The target is a STAS domain-containing protein from Planctomycetaceae.

Target sequence: MIDLAEGWSLTVDEGPEWLFFRLSQVSDEHELEPELAKVVWRHAEQRGRKRLVFELDHHTLLSSYLIGQLVLLHKRAEIEGGVFRLCDFAEYAHQALARMGMASRFPNYRNREDAVMGHLPQTRV

Starting binder, a nanobody numbered sequentially along its chain: QVQLVESGGGLVQAGGSLRLSCAASGRNVILFTMGWFRQAPGKERDIVAAIFIGVGDPYYADSVKGRFTISRDNAKNTVYLQMNSLKPEDTAVYYCNALALNLDTGQIPDSWGQGTQVTVSS

Backbone model:
């Protein structure tokens, strides 16, 4: 469990070359937006990792603010020679990314294994 | 989209210095990153340095660490690249890049400047 902002839960699992993050909203209070990109990248740097997989709990709404945080993480990983991938996003959350033109940048991998292996999901739309 | 205006390029002797600047402008945008890439003739565009706004230390490519410094003027959405101890291999077109949310369209495009030539003579 990583400290984030009040009302948010961020968990991390560590693999040999990858880190796996999962974000959940644990409170209905909306006044605190988490500094997600800052916290995630700091943790990755501390562990010497640049290969990251991110999951969003299916009950957490993906706000425009959070999308911006994911895009920042993706860009930073790209710049620093790493990888930032998403997996197991609810369909409506992935559609929000698609509306912002981010579908090709963020394929919705089925699970962590597929995200690590780079096995692109089959697109139905 | 964000408009990027670069300046400060030119011709300089090896061992010399140049300072590049890039001003980002645009209505209703939120900047996430700003940085510099360079492209020598016949080569791919490579990262030089980047600032991740609100997040940690800048990034530098290994080839420029200790010689180049990227900084940001928070008040003006302008980034600078101070290039010291320049070498002929630093000769390239330098491009400013920014990633920003366009609040009018809801899109998050990469924006690029037109580039500025830096030439380092031996």
């Amino acid at each position: 469990m990583i400290d984030l902002a009040e009302g948010w839960s961020l968990t991390v699992d560590e693999g040999p070359e990858w880190l796996f993050f999962r974000l959940s909203q644990v409170s209905d209070e909306h006044e605190l937006e988490p500094e997600l990109a800052k916290v995630v990248w700091r943790h990755a740097e501390q562990r010497g990792r640049k290969r990251l997989v991110f999951e969003l709990d299916h009950h957490t709404l993906l706000s425009s603010y959070l999308i911006g945080q994911l895009v920042l993480l993706h860009k930073r990983a790209e710049i620093e020679g790493g990888v930032f991938r998403l997996c197991d996003f609810a369909e409506y959350a992935h559609q929000a990314l698609a509306r912002m033109g981010m579908a090709s940048r963020f394929p919705n991998y089925r699970n962590r294994e597929d995200a690590v292996m780079g096995h692109l999901p089959q697109t139905r739309v | 989209q964000v408009q990027l205006v670069e300046s400060g390029g030119g011709l300089v002797q090896a061992g010399g210095s140049l300072r590049l600047s890039c001003a980002a402008s645009g209505r209703n945008v939120i900047l996430f990153t700003m940085g510099w890439f360079r492209q020598a003739p016949g080569k791919e565009r490579d990262i030089v340095a980047a600032i991740f706004i609100g997040v940690g230390d800048p990034y530098y490519a290994d080839s420029v660490k200790g010689r180049f410094t990227i900084s940001r003027d928070n008040a003006k959405n302008t980034v600078y690249l101070q290039m010291n101890s320049l070498k002929p291999e630093d000769t390239a077109v330098y491009y400013c890049n920014a990633l920003a949310l366009n609040l009018d369209t809801g899109q998050i495009p990469d924006s690029w400047g037109q580039g500025t030539q830096v030439t380092v003579s031996s």

Every structure and outcome here is a computed prediction, not a laboratory measurement.

## Round 1: L99A

Problem: The binder's Leu99, in CDR3, packs against target Val71 and Lys75. Does L99A send predicted binding up, down or leave it flat?

Solution: Down, sharply, and no reliable complex is modelled. Alanine is probably too short to cover Val71 and the hydrocarbon stem of Lys75. The starting design remains the running best.

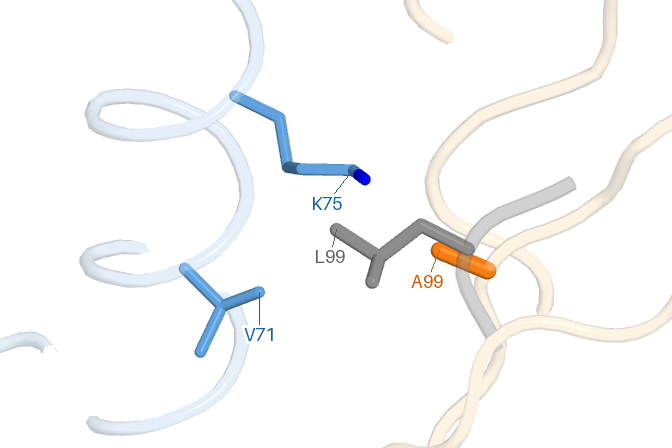
L99A beside target Val71 and Lys75, with the old side chain gray, the new one orange and target residues blue. Only one of the repeated predictions is pictured each time, with dashes for its possible hydrogen bonds; some don't hold up in repeat predictions, and the text doesn't count them.

## Round 2: G106N

Problem: The binder's Gly106, in CDR3, only grazes target Met100. Evaluate G106N: is the predicted binder better, worse or equivalent?

Solution: Better. Asn106 packs against Met100, plausibly supplying surface that glycine lacks. The edit joins the running best.

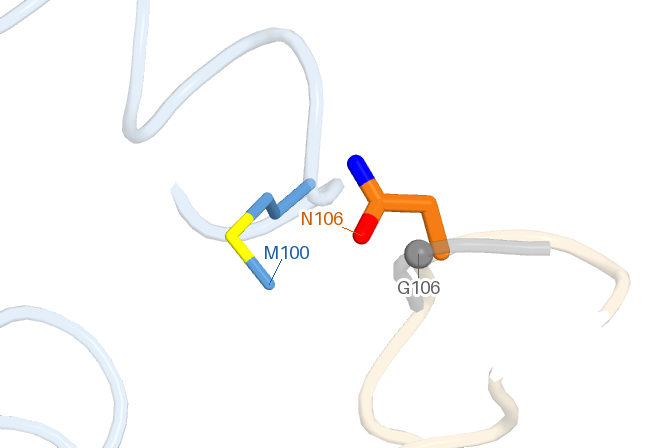
G106N beside target Met100.

## Round 3: F32T, V55L, Y59R

Problem: The binder's Phe32 (CDR1) rests on target Gly68, Val71 and Leu72. In CDR2, Val55 meets target Ala37, Lys38 and Leu72 and makes a backbone hydrogen bond to Arg76, while Tyr59 lies against target Ile79 and Glu80. A colleague expects F32T, V55L and Y59R together to weaken binding. Do the predictions agree?

Solution: Yes, the predicted loss is large, with no dependable placement on the target. Removing two aromatic rings may cost packing, but no single edit can be blamed. None is kept.

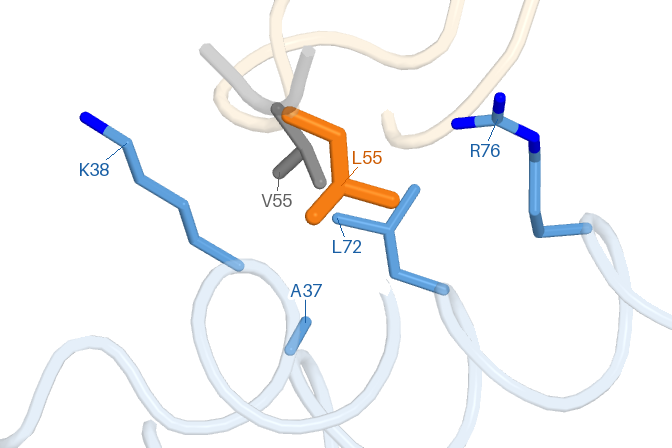
V55L beside target Ala37, Lys38, Leu72 and Arg76.

## Round 4: N97R, I108S

Problem: In the binder's CDR3, Asn97 hydrogen-bonds to target Lys75, and Ile108 packs against target Val71 and Met100. Is the N97R, I108S variant predicted to be stronger or weaker than the running best?

Solution: Much weaker, and its docking is uncertain. Arginine could repel Lys75, and serine offers little to a hydrophobic patch, so either may be responsible. Both are dropped.

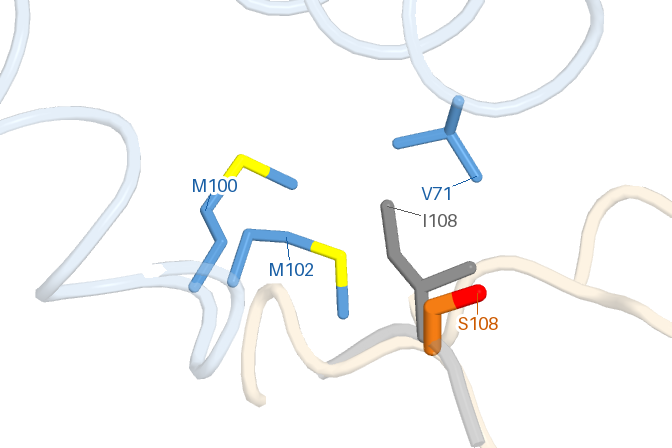
I108S overlaid on the earlier pose, near target Val71, Met100 and Met102.

## Round 5: Y59R, L99A

Problem: The binder's Tyr59 contacts target Ile79 and Glu80, and its Leu99 contacts target Val71 and Lys75. State how Y59R with L99A alters the predicted interaction.

Solution: It is greatly diminished, with no trustworthy complex. L99A does this much alone, so the round says little about Arg59. The running best stands.

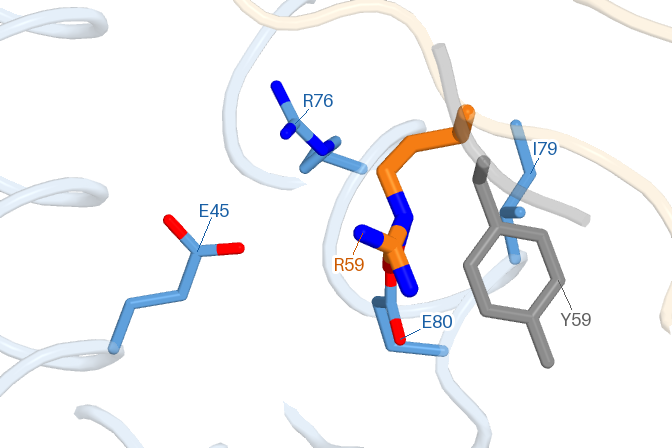
Y59R near target Glu45, Arg76, Ile79 and Glu80.

## Round 6: L103G

Problem: The binder's Leu103, in CDR3, makes no lasting contact with the target. Is predicted binding up, down or flat with L103G?

Solution: Far down, and the binder finds no convincing position. Target contacts do not explain this; glycine may loosen a loop that needs to hold its shape. Leu103 stays.

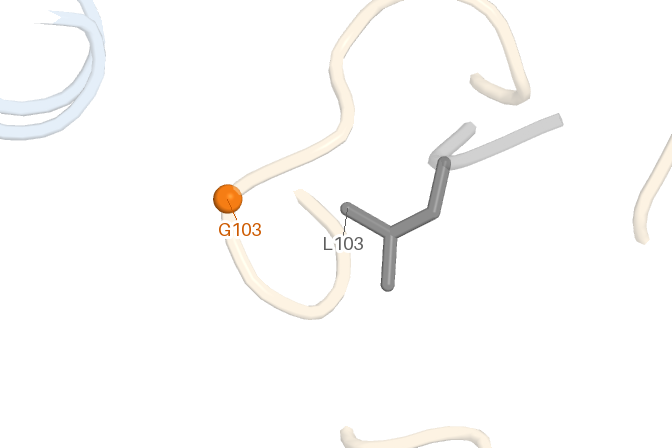
L103G overlaid on the earlier pose, with no target residue close enough to draw.

## Round 7: G56E, I108V

Problem: The binder's Gly56, in CDR2, brushes target Arg76, and its Ile108 sits on target Val71 and Met100. Evaluate G56E with I108V: better, worse or equivalent in prediction?

Solution: Much worse, without a reliable binding mode. Valine may underfill the hydrophobic patch, or glutamate may disturb the CDR2 turn; the pair cannot be separated here. Neither is kept.

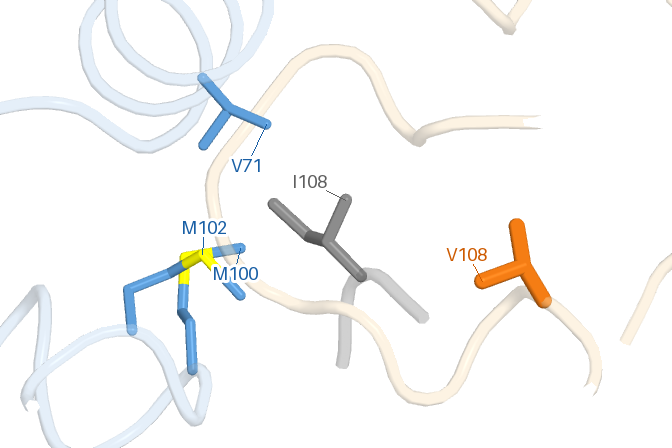
I108V overlaid on the earlier pose, near target Val71, Met100 and Met102.

## Round 8: D110L

Problem: The binder's Asp110, in CDR3, forms salt bridges with target Lys75 and Arg105. A colleague thinks D110L will bind more poorly than the running best. Is that the prediction?

Solution: Yes, and by a wide margin, with the arrangement of the complex left in doubt. Leucine is similar in size but uncharged, so the likely cause is that two positive groups lose their partner. Asp110 stays.

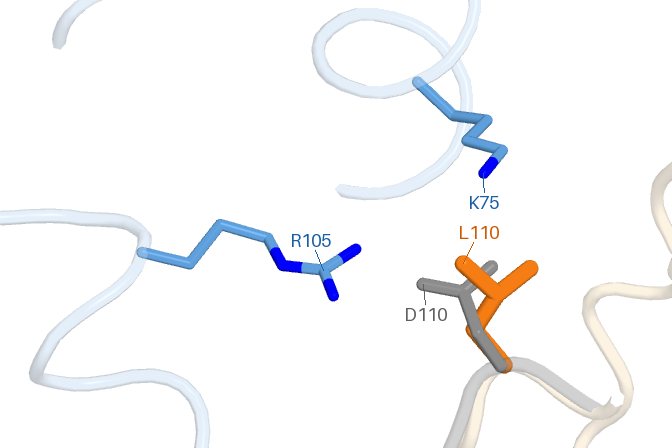
D110L overlaid on the earlier pose, near target Lys75 and Arg105.

## Round 9: F32Y, A50Q, L101F

Problem: The binder's Phe32 touches target Gly68, Val71 and Leu72. Its Ala50 (CDR2) packs against target Ile79, and its Leu101 (CDR3) skims target Met100. Do F32Y, A50Q and L101F together give a stronger or weaker predicted binder?

Solution: Far weaker, with no credible docking. All three side chains grow, so crowding is plausible, though its location is unknown. The running best is unchanged.

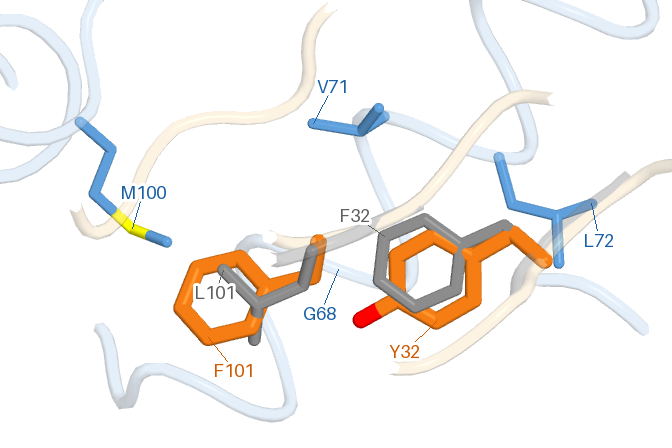
F32Y and L101F overlaid on the earlier pose, near target Gly68, Val71, Leu72 and Met100.

## Round 10: F52E, D110W

Problem: The binder's Phe52, in CDR2, lies across target Leu72, Arg76 and Ile79, and its Asp110 pairs with target Lys75 and Arg105. State how F52E with D110W alters the modelled interaction.

Solution: It is severely diminished, and no placement is dependable. As in round 8, the charge at 110 disappears, which may be enough by itself. Losing the ring at 52 could add to the cost. Both edits are discarded.

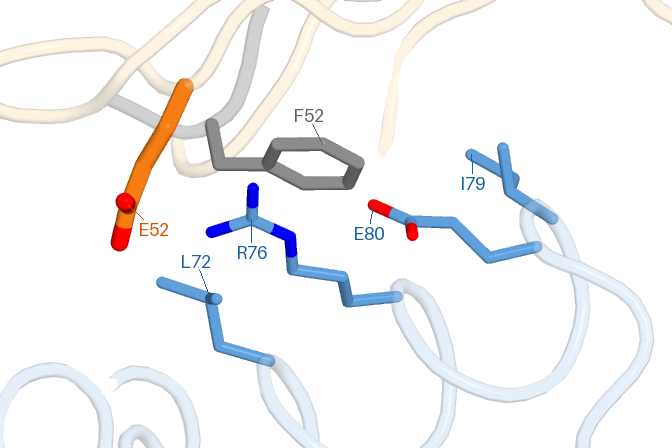
F52E overlaid on the earlier pose, near target Leu72, Arg76, Ile79 and Glu80.

## Round 11: P109L

Problem: The binder's Pro109, in CDR3, has no steady contact with the target. Up, down or flat: what does P109L do to predicted binding?

Solution: Up, by a large margin. Leu109 makes no steady contact either, but other binder residues gain them. Thr33 packs against target Lys75, Leu101 settles on target Met100, and Ile108 forms a backbone-to-backbone hydrogen bond with that methionine. Removing proline's rigid ring probably lets the neighboring backbone fit more closely. P109L is carried forward.

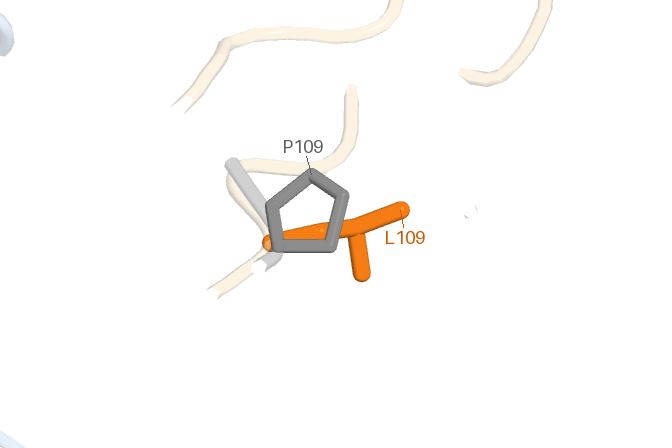
P109L, with no target residue close enough to draw.

## Round 12: F52Y, P58I

Problem: In the binder's CDR2, Phe52 now packs against target Arg76 and Ile79, while Pro58 makes no regular target contact. Evaluate F52Y with P58I: is the predicted binder better, worse or equivalent?

Solution: Better. Tyr52 packs against target Leu72, Arg76, Ile79 and Glu80, and hydrogen-bonds to Glu80. Ile58 stays clear of the target, but the binder's Asp57 gains packing and a salt bridge with Arg76, while its Val55 loses Leu72. The added hydroxyl and a freer backbone may both help. The two edits enter the running best.

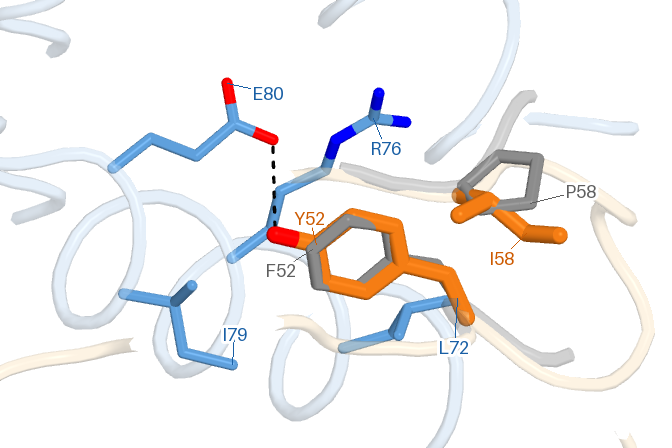
F52Y and P58I with target Leu72, Arg76, Ile79 and Glu80.

## Round 13: N106G

Problem: The binder's Asn106 packs against target Met100. A colleague expects that restoring glycine, N106G, will weaken binding. Do the predictions bear this out?

Solution: No, predicted binding is comparable. Gly106 only grazes target Arg99 and Met100. The advantage seen in round 2 seems to depend on context, perhaps because the binder's Leu101 and Ile108 now hold Met100 more firmly. The running best keeps Asn106.

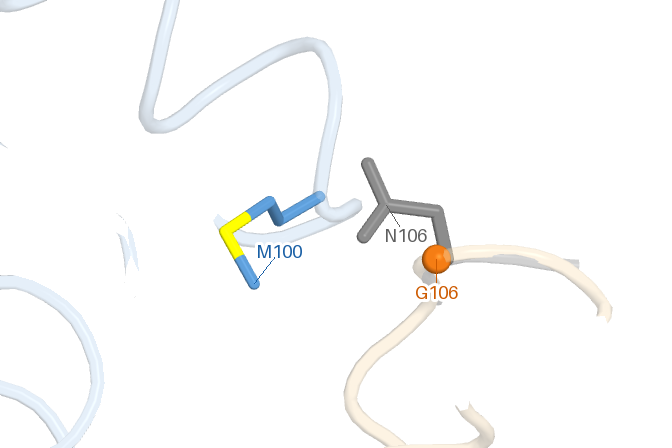
N106G beside target Met100.

## Round 14: Y59N, N97D, Q107D

Problem: The binder's Tyr59 rests on target Ile79 and Glu80, and its Asn97 hydrogen-bonds to target Lys75. Its Gln107 (CDR3) packs against target Met100 and hydrogen-bonds to the backbone of Arg99. Is the Y59N, N97D, Q107D variant predicted to be stronger or weaker?

Solution: Much weaker, and the binder shifts. Asn59 hydrogen-bonds to the Ile79 backbone and touches Glu80, Asp97 forms a salt bridge with Lys75, and Asp107 hardly reaches Met100. The binder's Phe32, Thr33 and Phe37 find new contacts, but Phe32 leaves target Gly68, and Tyr52 and Asp57 lose packing on target Leu72 and Arg76, respectively. The new polar bonds apparently cannot make up for the altered fit. No edit is kept.

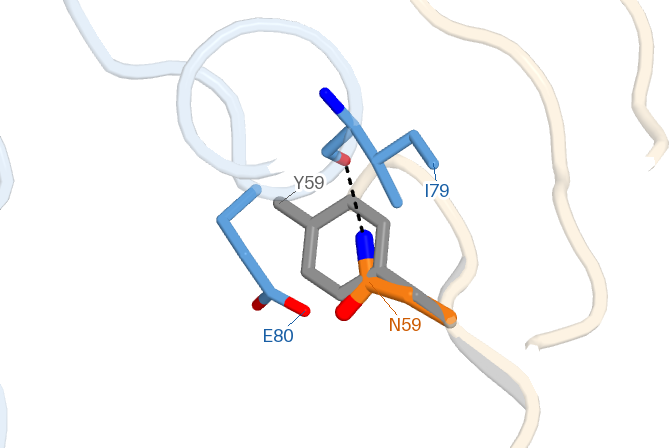
Y59N near target Ile79 and Glu80, with the old binder overlaid on the new pose.

## Round 15: D57F

Problem: The binder's Asp57 forms salt bridges with target Arg42 and Arg76, and also packs against Arg76. State how D57F alters the predicted interaction.

Solution: It is greatly diminished, with no reliable complex. A bulky, neutral ring presumably cannot replace a carboxylate beside two arginines. Asp57 stays.

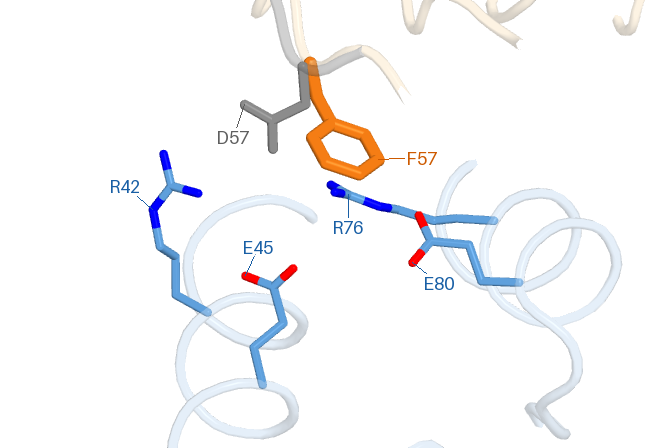
D57F overlaid on the earlier pose, near target Arg42, Glu45, Arg76 and Glu80.

## Round 16: I53V, D57T, Q107E

Problem: The binder's Ile53 (CDR2) brushes target Leu72, its Asp57 pairs with target Arg42 and Arg76, and its Gln107 contacts target Met100 and the Arg99 backbone. Is predicted binding up, down or flat with I53V, D57T and Q107E?

Solution: Steeply down, and the docking is uncertain. Losing the charge at 57 again is a likely cause. Glutamate at 107 also cannot donate a hydrogen bond to a backbone carbonyl, though its effect is not isolated. The running best stands.

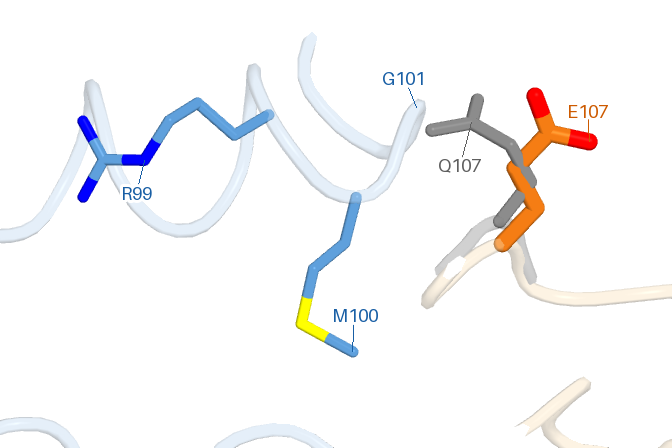
Q107E beside target Arg99, Met100 and Gly101.

## Round 17: G54T, G56D, I108F

Problem: The binder's Gly54 and Gly56, in CDR2, have no steady target contacts. Its Ile108 packs against target Val71, Met100 and Met102, with a backbone hydrogen bond to Met100. Evaluate G54T, G56D and I108F together: better, worse or equivalent in prediction?

Solution: Better. Phe108 keeps those contacts and also reaches target Gly68. Thr54 grazes target Leu72, and Asp56 makes no lasting contact. The binder's Val55 regains Leu72, and its Gln107 adds a hydrogen bond to the backbone of target Gly101. The ring plausibly fills the hydrophobic patch more completely, but the CDR2 edits may share the credit. All three are carried forward.

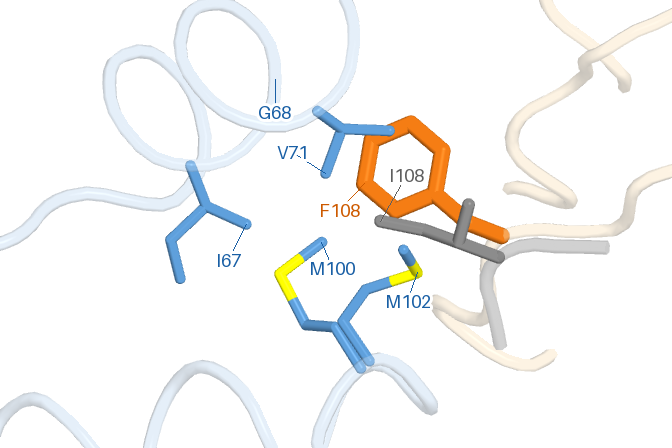
I108F among target Ile67, Gly68, Val71, Met100 and Met102.

## Round 18: Q107F

Problem: The binder's Gln107 hydrogen-bonds to the backbone of target Arg99 and Gly101 and packs against Met100. A colleague expects Q107F to bind more poorly. Is that the prediction?

Solution: No, predicted binding is about the same. Phe107 gives up the hydrogen bonds but packs against Met100 and Gly101, which may compensate. The running best keeps Gln107.

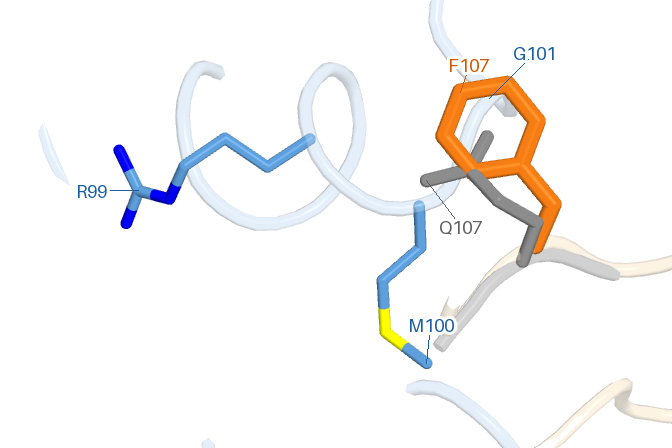
Q107F beside target Arg99, Met100 and Gly101.

## What this target wants

The best design overall comes from round 17 and carries F52Y, G54T, G56D, P58I, G106N, I108F and P109L. It is predicted to bind far better than the start, with a confidently modelled interface.

Final sequence: QVQLVESGGGLVQAGGSLRLSCAASGRNVILFTMGWFRQAPGKERDIVAAIYITVDDIYYADSVKGRFTISRDNAKNTVYLQMNSLKPEDTAVYYCNALALNLDTNQFLDSWGQGTQVTVSS

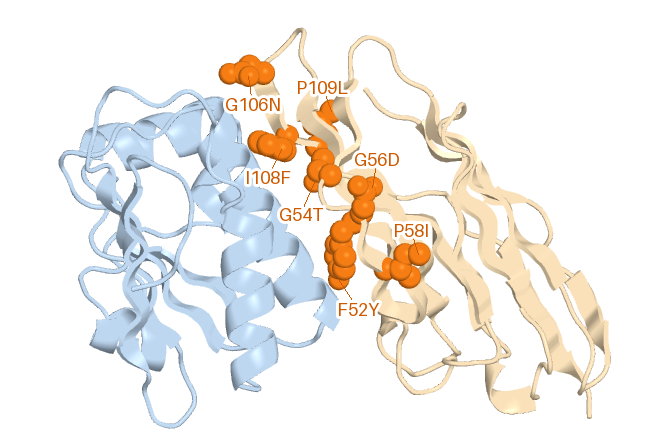
The final complex, with the target pale blue, the binder pale orange and side chains that differ from the start as orange spheres.

The predictions favor hydrophobic cover for the target's helical surface around Gly68, Val71, Met100 and Met102, supplied by the binder's Phe32, Leu99, Leu101 and Phe108. Around target Leu72 and Ile79, the best design uses Ile47, Ala50, Val55, Tyr52 and Tyr59, with Tyr52 also hydrogen-bonding to target Glu80. Of these binder positions, only 99 is tested alone.

They also favor acidic side chains facing the target's positive charges: binder Asp57 at Arg76, and Asp110 at Lys75 and Arg105, with Asn97 giving Lys75 a further polar partner. Binder position 107 accepts glutamine or phenylalanine, and 106 becomes tolerant of glycine. Residues without direct contact matter too, as leucine is favored over proline at 109 and over glycine at 103.

The changes to avoid, on these predictions, are shortening Leu99, replacing either of those aspartates with a neutral side chain, and putting glycine at 103. Smaller residues at 108 and acids at 107 are also suspect, although they appear only alongside other edits.